Target: phage protein

Target sequence: MIAETEAYKLLSKDKTLNELMDRLRGGLFKNGFKQGIFTYDIPDNPIDLRKIDLAPFMRINTTLDGPVDYADDEMLCNEQRITINFWCKTASESDQIAKCIDNILKKGGFERYTANEKPRYKDSDIDLLMNVRKYRYFDFY

Starting binder sequence: SKLEIALAILLPLFRIVRYYIKKGDKKKARKYWRKAIRLVRKTPNLPKSIKVEIHNVTHAMFRFMRQ

This is the structural model for those sequences.
Amino acid sequence: MIAETEAYKLLSKDKTLNELMDRLRGGLFKNGFKQGIFTYDIPDNPIDLRKIDLAPFMRINTTLDGPVDYADDEMLCNEQRITINFWCKTASESDQIAKCIDNILKKGGFERYTANEKPRYKDSDIDLLMNVRKYRYFDFY
Amino acid sequence: SKLEIALAILLPLFRIVRYYIKKGDKKKARKYWRKAIRLVRKTPNLPKSIKVEIHNVTHAMFRFMRQ
């Protein structure tokens, strides 16, 4: 199982999160955005989707994937860590989105962890707050 | 049934892992966690509540191991 794919599946299928994101964009799938949830990169070809009018949007990346326990030359457990970046217009919107992500992923077997990093800051290129949250998942062979 | 036997073994194993976490015994916590994981891998159709508990116990075990 690939943790970033599983996280994408859980987040993209959650009605509460997707309705919240659509509402914060102005409703009715404005600007052609169906969900605003991407793995690895936010698309920039043919069109750069990193735009204020398309916020909130998010990106799911992997930060670790490796074995964490062997028994009798058998790998029993794999640890995967993901980073979710999400861009929002305000701190209040950031908090609402963060709480949804935390709840959805916890129910899916993820655990949020802290890497002693700034959780939210103004993006250098676009007038949005960029948020960072990190989660881990253990898969069993 | 094979499922009933597996549940009868898994539930005590989860408690044993949590017990040794509380006692601070990393070697025994890991030992019994491994026994639980091997049984989980061999047992199809485990109830959702058991799958949730194994995830929770695993997170607790690795938090403990990394202290």

All structures and binding outcomes here were computed, not measured.

## Trial 1: K51L, M61Y

Both substitutions fell in binder helix 3, where neither K51 nor M61 had a lasting contact with the target. The variant's predicted grip tightened, and it became the baseline. L51 and Y61 made no consistent contacts either, and binder R30 lost its salt bridge to target D69, so the contacts did not explain the gain.

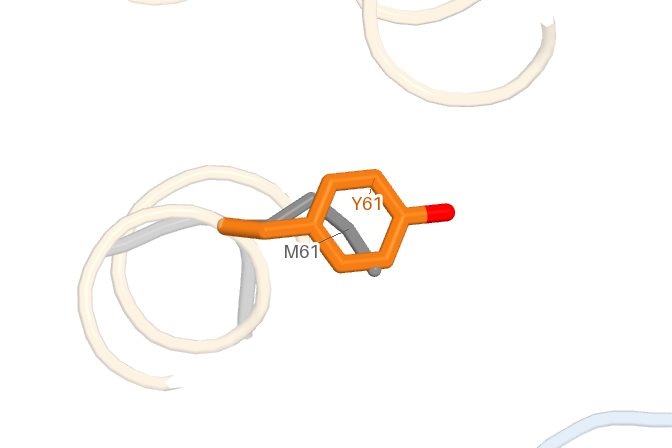
M61Y, with the old side chain gray and the new one orange; target residues, blue in close-ups, are too distant to appear here. Dashes in these pictures mark polar contacts in a single prediction; the discussion ignores those that don't recur across predictions.

## Trial 2: I37F, R66N

Binder I37, in helix 2, had rested against target F140. R66, in helix 3, had formed a salt bridge with target E79 while lying near the like charges of R81 and R136. The pair made the binder far less sticky in the prediction and was dropped. No reliable bound structure emerged. A rigid phenyl ring may have been too bulky at position 37, but neither substitution was tested alone.

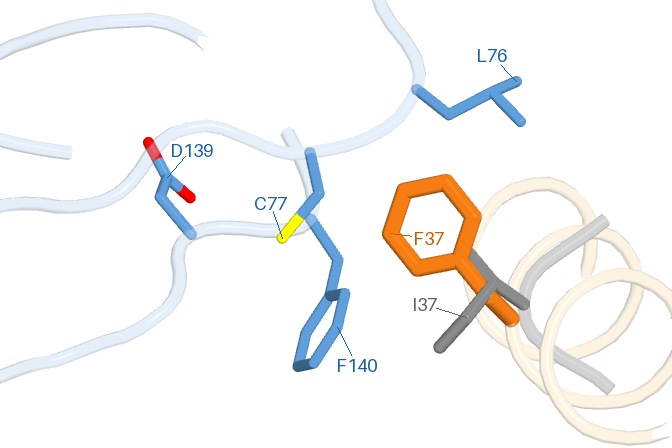
I37F with target L76, C77, D139 and F140.

## Trial 3: I37L, R38K

In binder helix 2, I37 had touched target F140 and R38 had paired with target D72. Predicted affinity was lower than that of the baseline, which stayed in place. L37 still met F140, and binder H55 gained a hydrogen bond to the target F138 backbone, but K38 only grazed target E74. The missing salt bridge was a plausible cause, as was leucine's different branching.

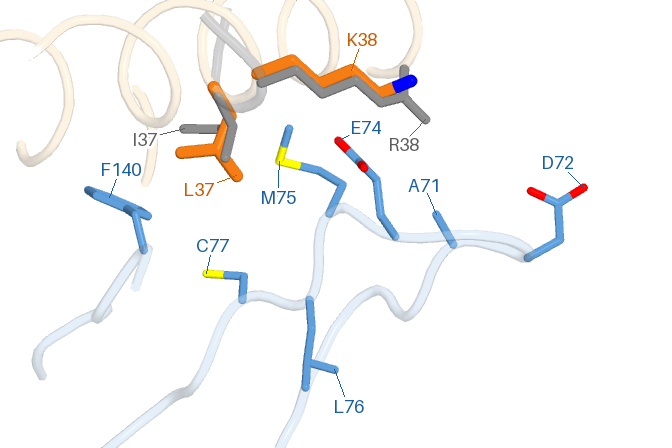
I37L and R38K with target D72, E74, L76 and F140.

## Trial 4: I54A, H59F

In binder helix 3, I54 had leaned on target F140. H59 had hydrogen-bonded to the target G109 backbone and lain against E111, R136 and F138. Next to the baseline, the variant was predicted to bind better, and both substitutions were carried forward.

A54 still reached F140, while F59 gave up the hydrogen bond and added target F110. Binder W33 and I37 gained contact with target L76, and binder R38 switched from target D72 to E74. The smaller alanine may have let the helices settle differently, though its share of the gain was not isolated.

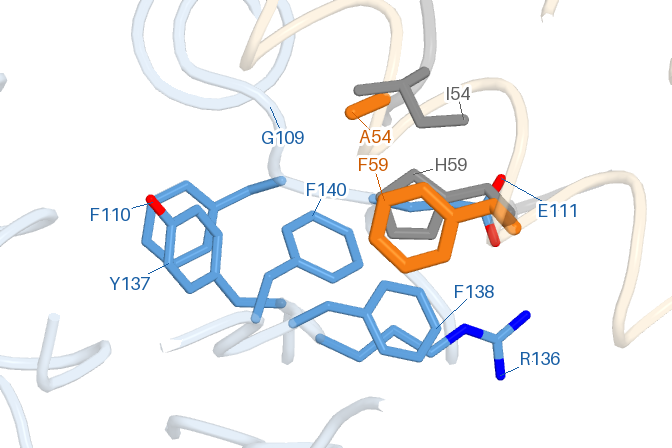
H59F and I54A with target G109, F110, E111, R136, F138 and F140.

## Trial 5: H55N, F59H, R66S

All three sites lay in binder helix 3. H55 had touched target G109, Y137, F138 and F140 and bonded to the F138 backbone. F59 had contacted target F110, E111, R136 and F138, and R66 had paired with target E79 near R136. Predicted affinity was greatly improved, making this the new baseline.

N55 kept the bond to F138, H59 restored the one to G109, and S66 had no regular partner. Bonding to the target backbone at both sites while removing a repulsion from R136 could account for the gain, but no single substitution could be credited.

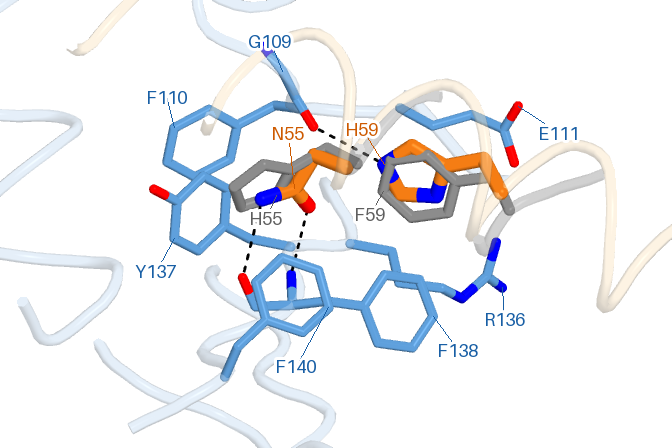
F59H and H55N with target G109, E111, R136, Y137 and F138.

## Trial 6: I37P, K48Y, F62L

Binder I37 had sat against target L76 and F140. In helix 3, K48 had formed a salt bridge with target E6, and F62 had nestled among target V68, Y70 and F138. In short, predicted binding was far worse, and the variant was set aside.

P37 lost L76, Y48 offered E6 only a hydrogen bond, and L62 lost Y70. Hydrogen bonds from binder V40, R41 and T43 to the target's last two residues also disappeared. Proline, which lacks the amide hydrogen a helix relies on, may have distorted helix 2, compounding the other losses.

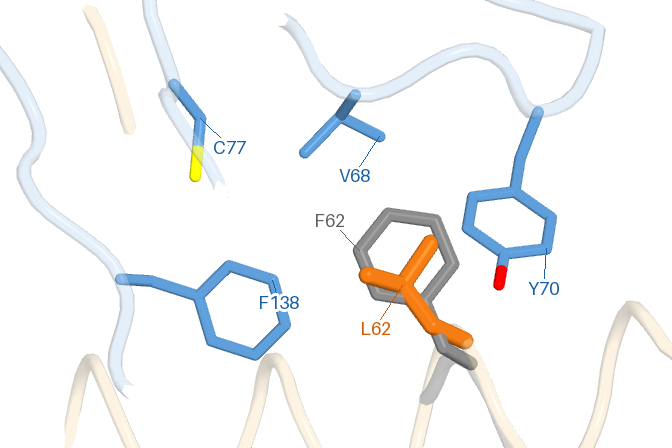
F62L with target V68, Y70, C77 and F138.

## Trial 7: K48R, N55Q

Binder K48 had paired with target E6, and N55 had bonded to the target F138 backbone beside G109 and Y137. The modelled grip neither tightened nor loosened, so the baseline stood. R48 kept the salt bridge but approached the like charge of target K9. Q55 kept the hydrogen bond and added target F140. Both longer side chains apparently preserved the chemistry that mattered.

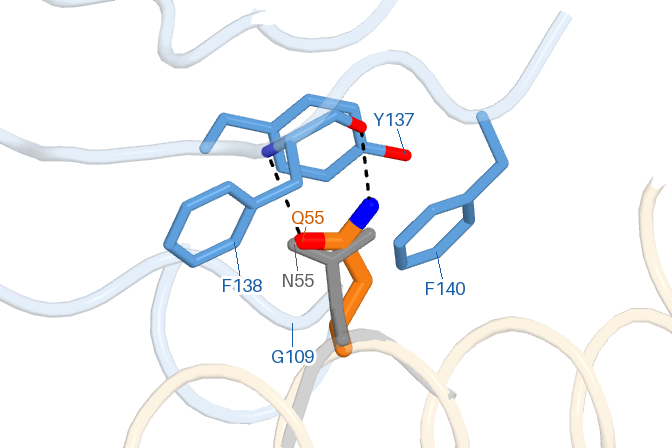
N55Q with target G109, Y137, F138 and F140.

## Trial 8: P12I, K22E, K28L

Binder P12 and K22, in helix 1, and K28, in helix 2, had no persistent target contacts. The substitutions left the binder no more or less sticky in the prediction and were not kept. None of the new residues engaged the target, which probably explained why even a charge reversal mattered little.

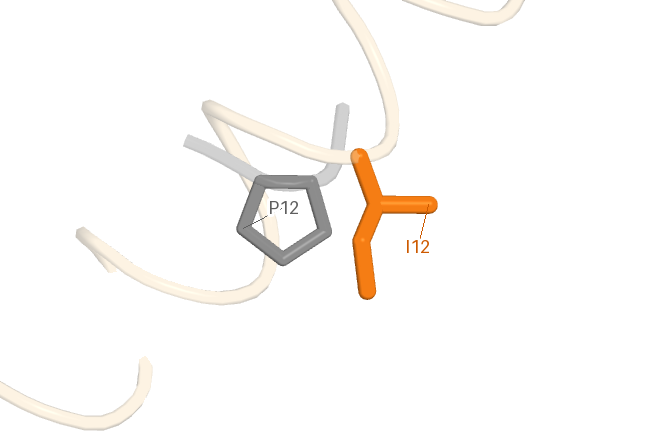
P12I, with no target residue near enough to show.

## Trial 9: V40I, F62V

Binder V40, in helix 2, had touched target F140 and bonded through its own backbone to Y141. F62 had contacted target V68, Y70 and F138. Computed affinity was about the same, and the baseline was retained. I40 added packing against Y141, whereas V62 lost V68 and binder R41 no longer lay against F140. The gain and losses may have cancelled, or each may have been small.

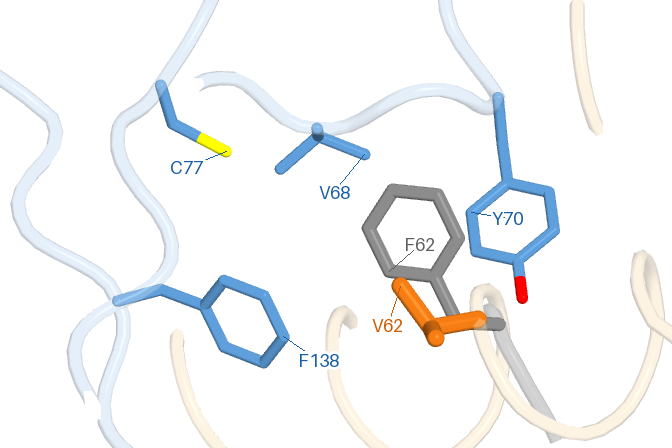
F62V with target V68, Y70, C77 and F138.

## Trial 10: A54I, N55V

Binder A54 had met target F140, and N55 had touched target G109, Y137 and F138, bonding to the F138 backbone. Against the baseline, the variant was predicted to bind far worse and was discarded. It could not be placed on the target with confidence. Valine's side chain cannot form hydrogen bonds, and two adjacent β-branched residues may also have crowded this closely fitting stretch of helix.

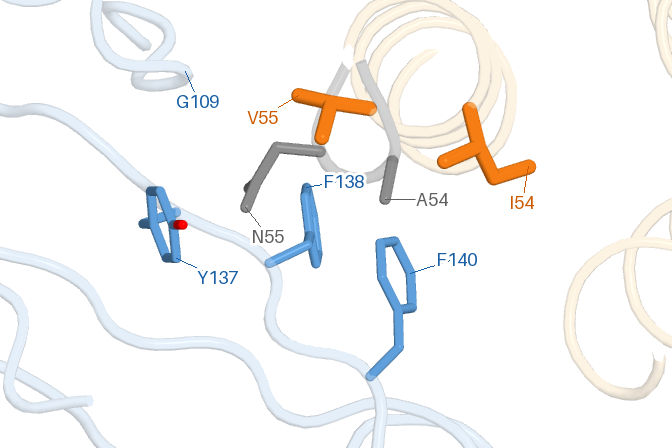
N55V and A54I with target G109, Y137, F138 and F140.

## Trial 11: V40I, N56F

Binder V40 had contacted target F140 and Y141, while N56, in helix 3, had only brushed target G109. Predicted affinity was essentially unaltered, and neither substitution was adopted. I40 again added packing against Y141, and F56 lay on target K106 and G109. However, binder W33 lost target L76, and binder R38 lost its salt bridge to target E74, possibly offsetting the extra packing.

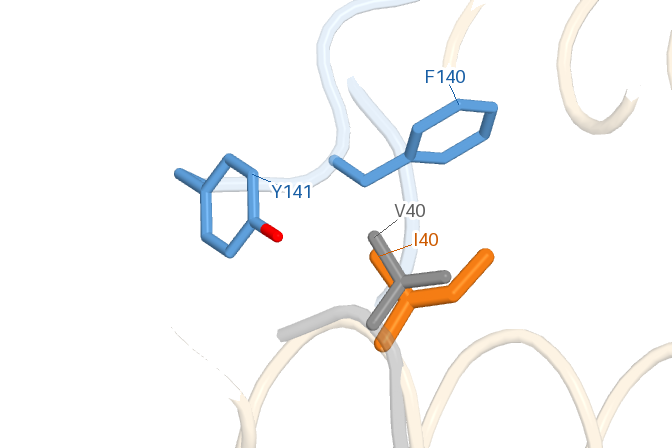
V40I with target F140 and Y141.

## Trial 12: R41I, M65Y

Binder R41, in helix 2, had hydrogen-bonded to the backbone of target M75, L76 and F140 while resting on the latter two. M65, in helix 3, had skimmed target Y70. In a word, predicted binding was worse, and the baseline held.

I41 touched target L76, F140 and Y141 without arginine's hydrogen bonds, and Y65 found no stable partner. Binder V40 and T43 lost their bonds to Y141, and binder L51 lost its contact there. Hydrophobic packing seemed a poor replacement for this polar network, although M65Y may have contributed.

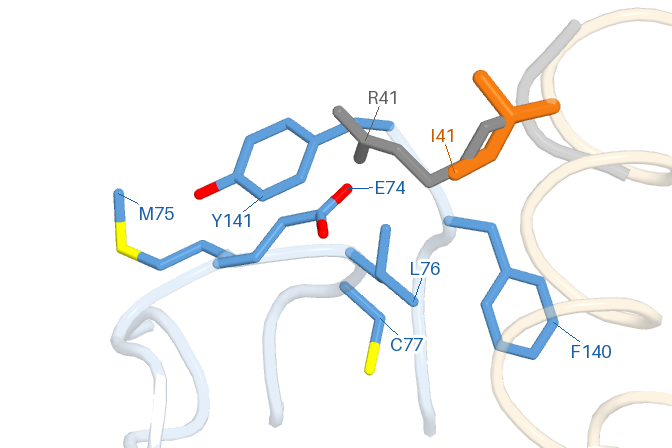
R41I with target M75, L76, F140 and Y141.

## Trial 13: R30F, R41I, N55G

Binder R30, in helix 2, had scarcely reached target D72. R41 had bonded to the target backbone at M75, L76 and F140, and N55 at F138. These substitutions rendered the modelled binder far less sticky and were rejected. No dependable complex was available to inspect. Removing two backbone-binding side chains was a likely cause, and glycine may also have weakened helix 3.

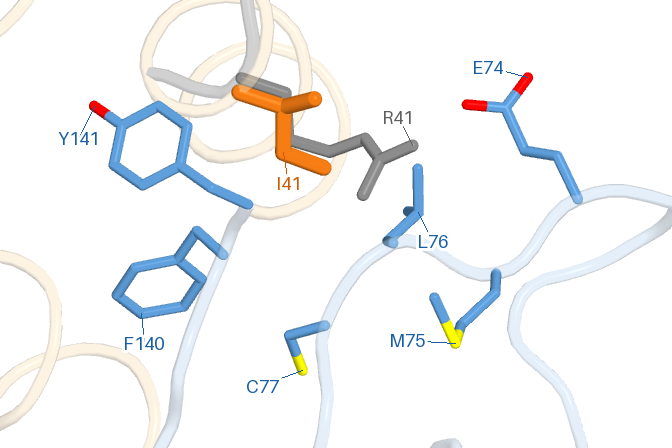
R41I, overlaid on the baseline's pose, with target M75, L76, F140 and Y141.

## Trial 14: R34K, V40M, L51Q

Binder R34, in helix 2, had paired with target D72 and touched L76. V40 had contacted target F140 and Y141, and L51 had by now come to rest on Y141. Expected affinity roughly matched that of the baseline, which was kept. K34 retained only L76, M40 added packing against Y141, and Q51 made glancing contact with F140 and Y141. The D72 salt bridge and leucine contact were apparently dispensable, unless methionine made up for them.

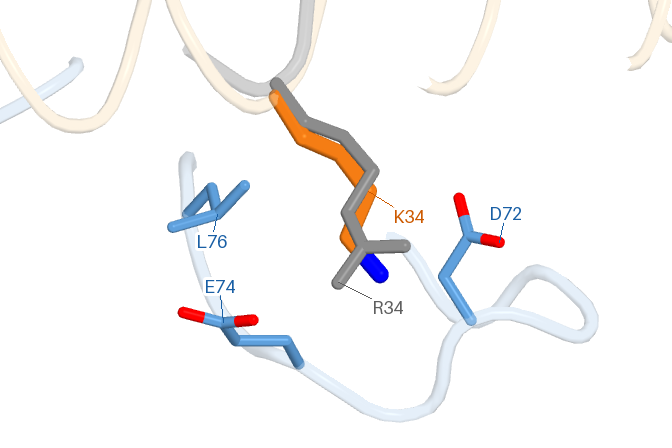
R34K with target D72, E74 and L76.

## Trial 15: R38F, V52Q, M65W

Binder R38 had formed a salt bridge with target E74. In helix 3, V52 had sat against target G108, and M65 had lightly touched target Y70. The predicted grip loosened sharply, and the variant was dropped.

F38 lay on target L76, Q52 only grazed target K107, and W65 made no lasting contact. The salt bridge from binder K48 to target E6 and the bond from binder T43 to target Y141 were also lost. Removing a positive charge beside the acidic loop probably hurt, but the other two substitutions could not be excluded.

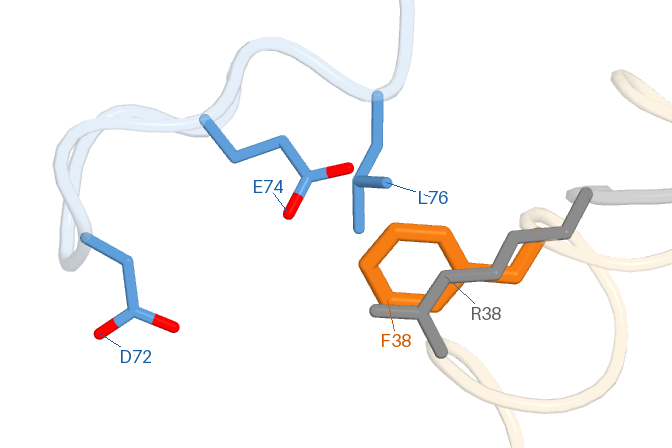
R38F with target D72, E74 and L76.

## Trial 16: L51K, H59F

Binder L51 had rested on target Y141, and H59 had bonded to the target G109 backbone beside E111, R136 and F138. Modelled stickiness fell steeply, so the baseline remained.

K51 had no regular partner, F59 traded the hydrogen bond for contact with target F110, and binder V40 and T43 lost their bonds to Y141. Phenylalanine at 59 had been part of an improvement in trial 4, so it was evidently tolerable in some settings. The drop may have reflected the lost G109 bond combined with lysine unsettling the region around Y141.

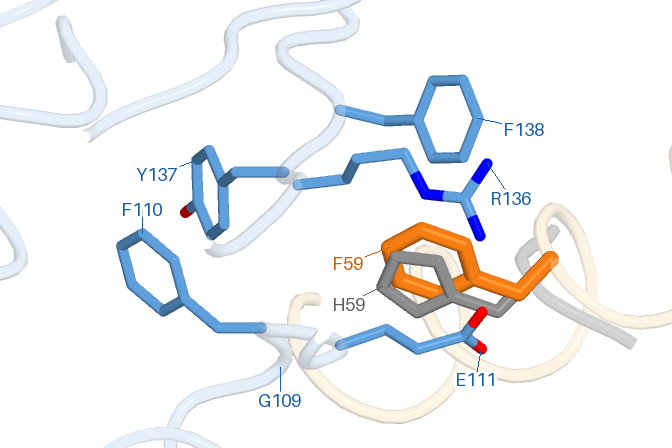
H59F with target G109, F110, E111, R136 and F138.

## Final design

The trial 5 variant ranked best in the series and was predicted to bind far better than the start. It carried K51L, I54A, H55N, M61Y and R66S.

Final binder sequence: SKLEIALAILLPLFRIVRYYIKKGDKKKARKYWRKAIRLVRKTPNLPKSILVEANNVTHAYFRFMSQ

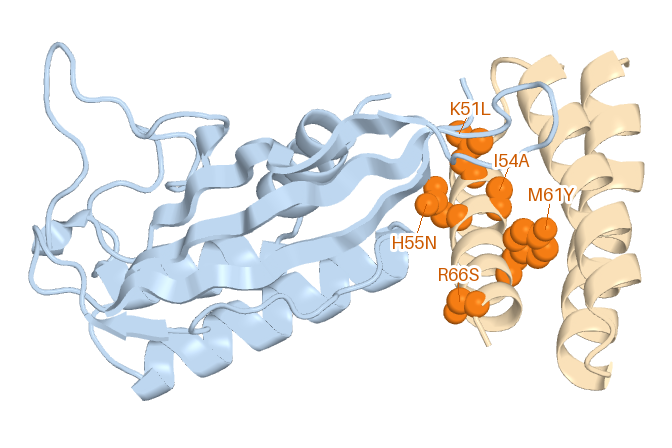
The final complex, with the target pale blue, the binder pale orange and side chains that differ from the start as orange spheres.

## What the predictions favored

Binder helices 2 and 3 carried the interface, covering target L76, F138, F140 and Y141 and hydrogen-bonding to the nearby backbone. Because substitutions always came in groups, the preferences at single positions remained inferences.

In binder helix 2, the predictions favored hydrophobic W33 and I37 against target L76, arginine at 38 facing the acidic loop, and arginine at 41 bonding to the target backbone. In helix 3, they favored a small residue at 54, an amide side chain at 55 for the target F138 backbone, and histidine at 59 for that of G109. Binder T58 and F62 covered target F138, while positive residues at 48 and 63 paired with target E6 and E111. Uncharged residues suited binder positions 51 and 66, and position 40 accepted valine, isoleucine or methionine.

The predictions argued against proline or phenylalanine at binder position 37, lysine at 51, and replacing the polar side chains at 38, 41 or 55 with residues unable to form their salt bridge or hydrogen bonds.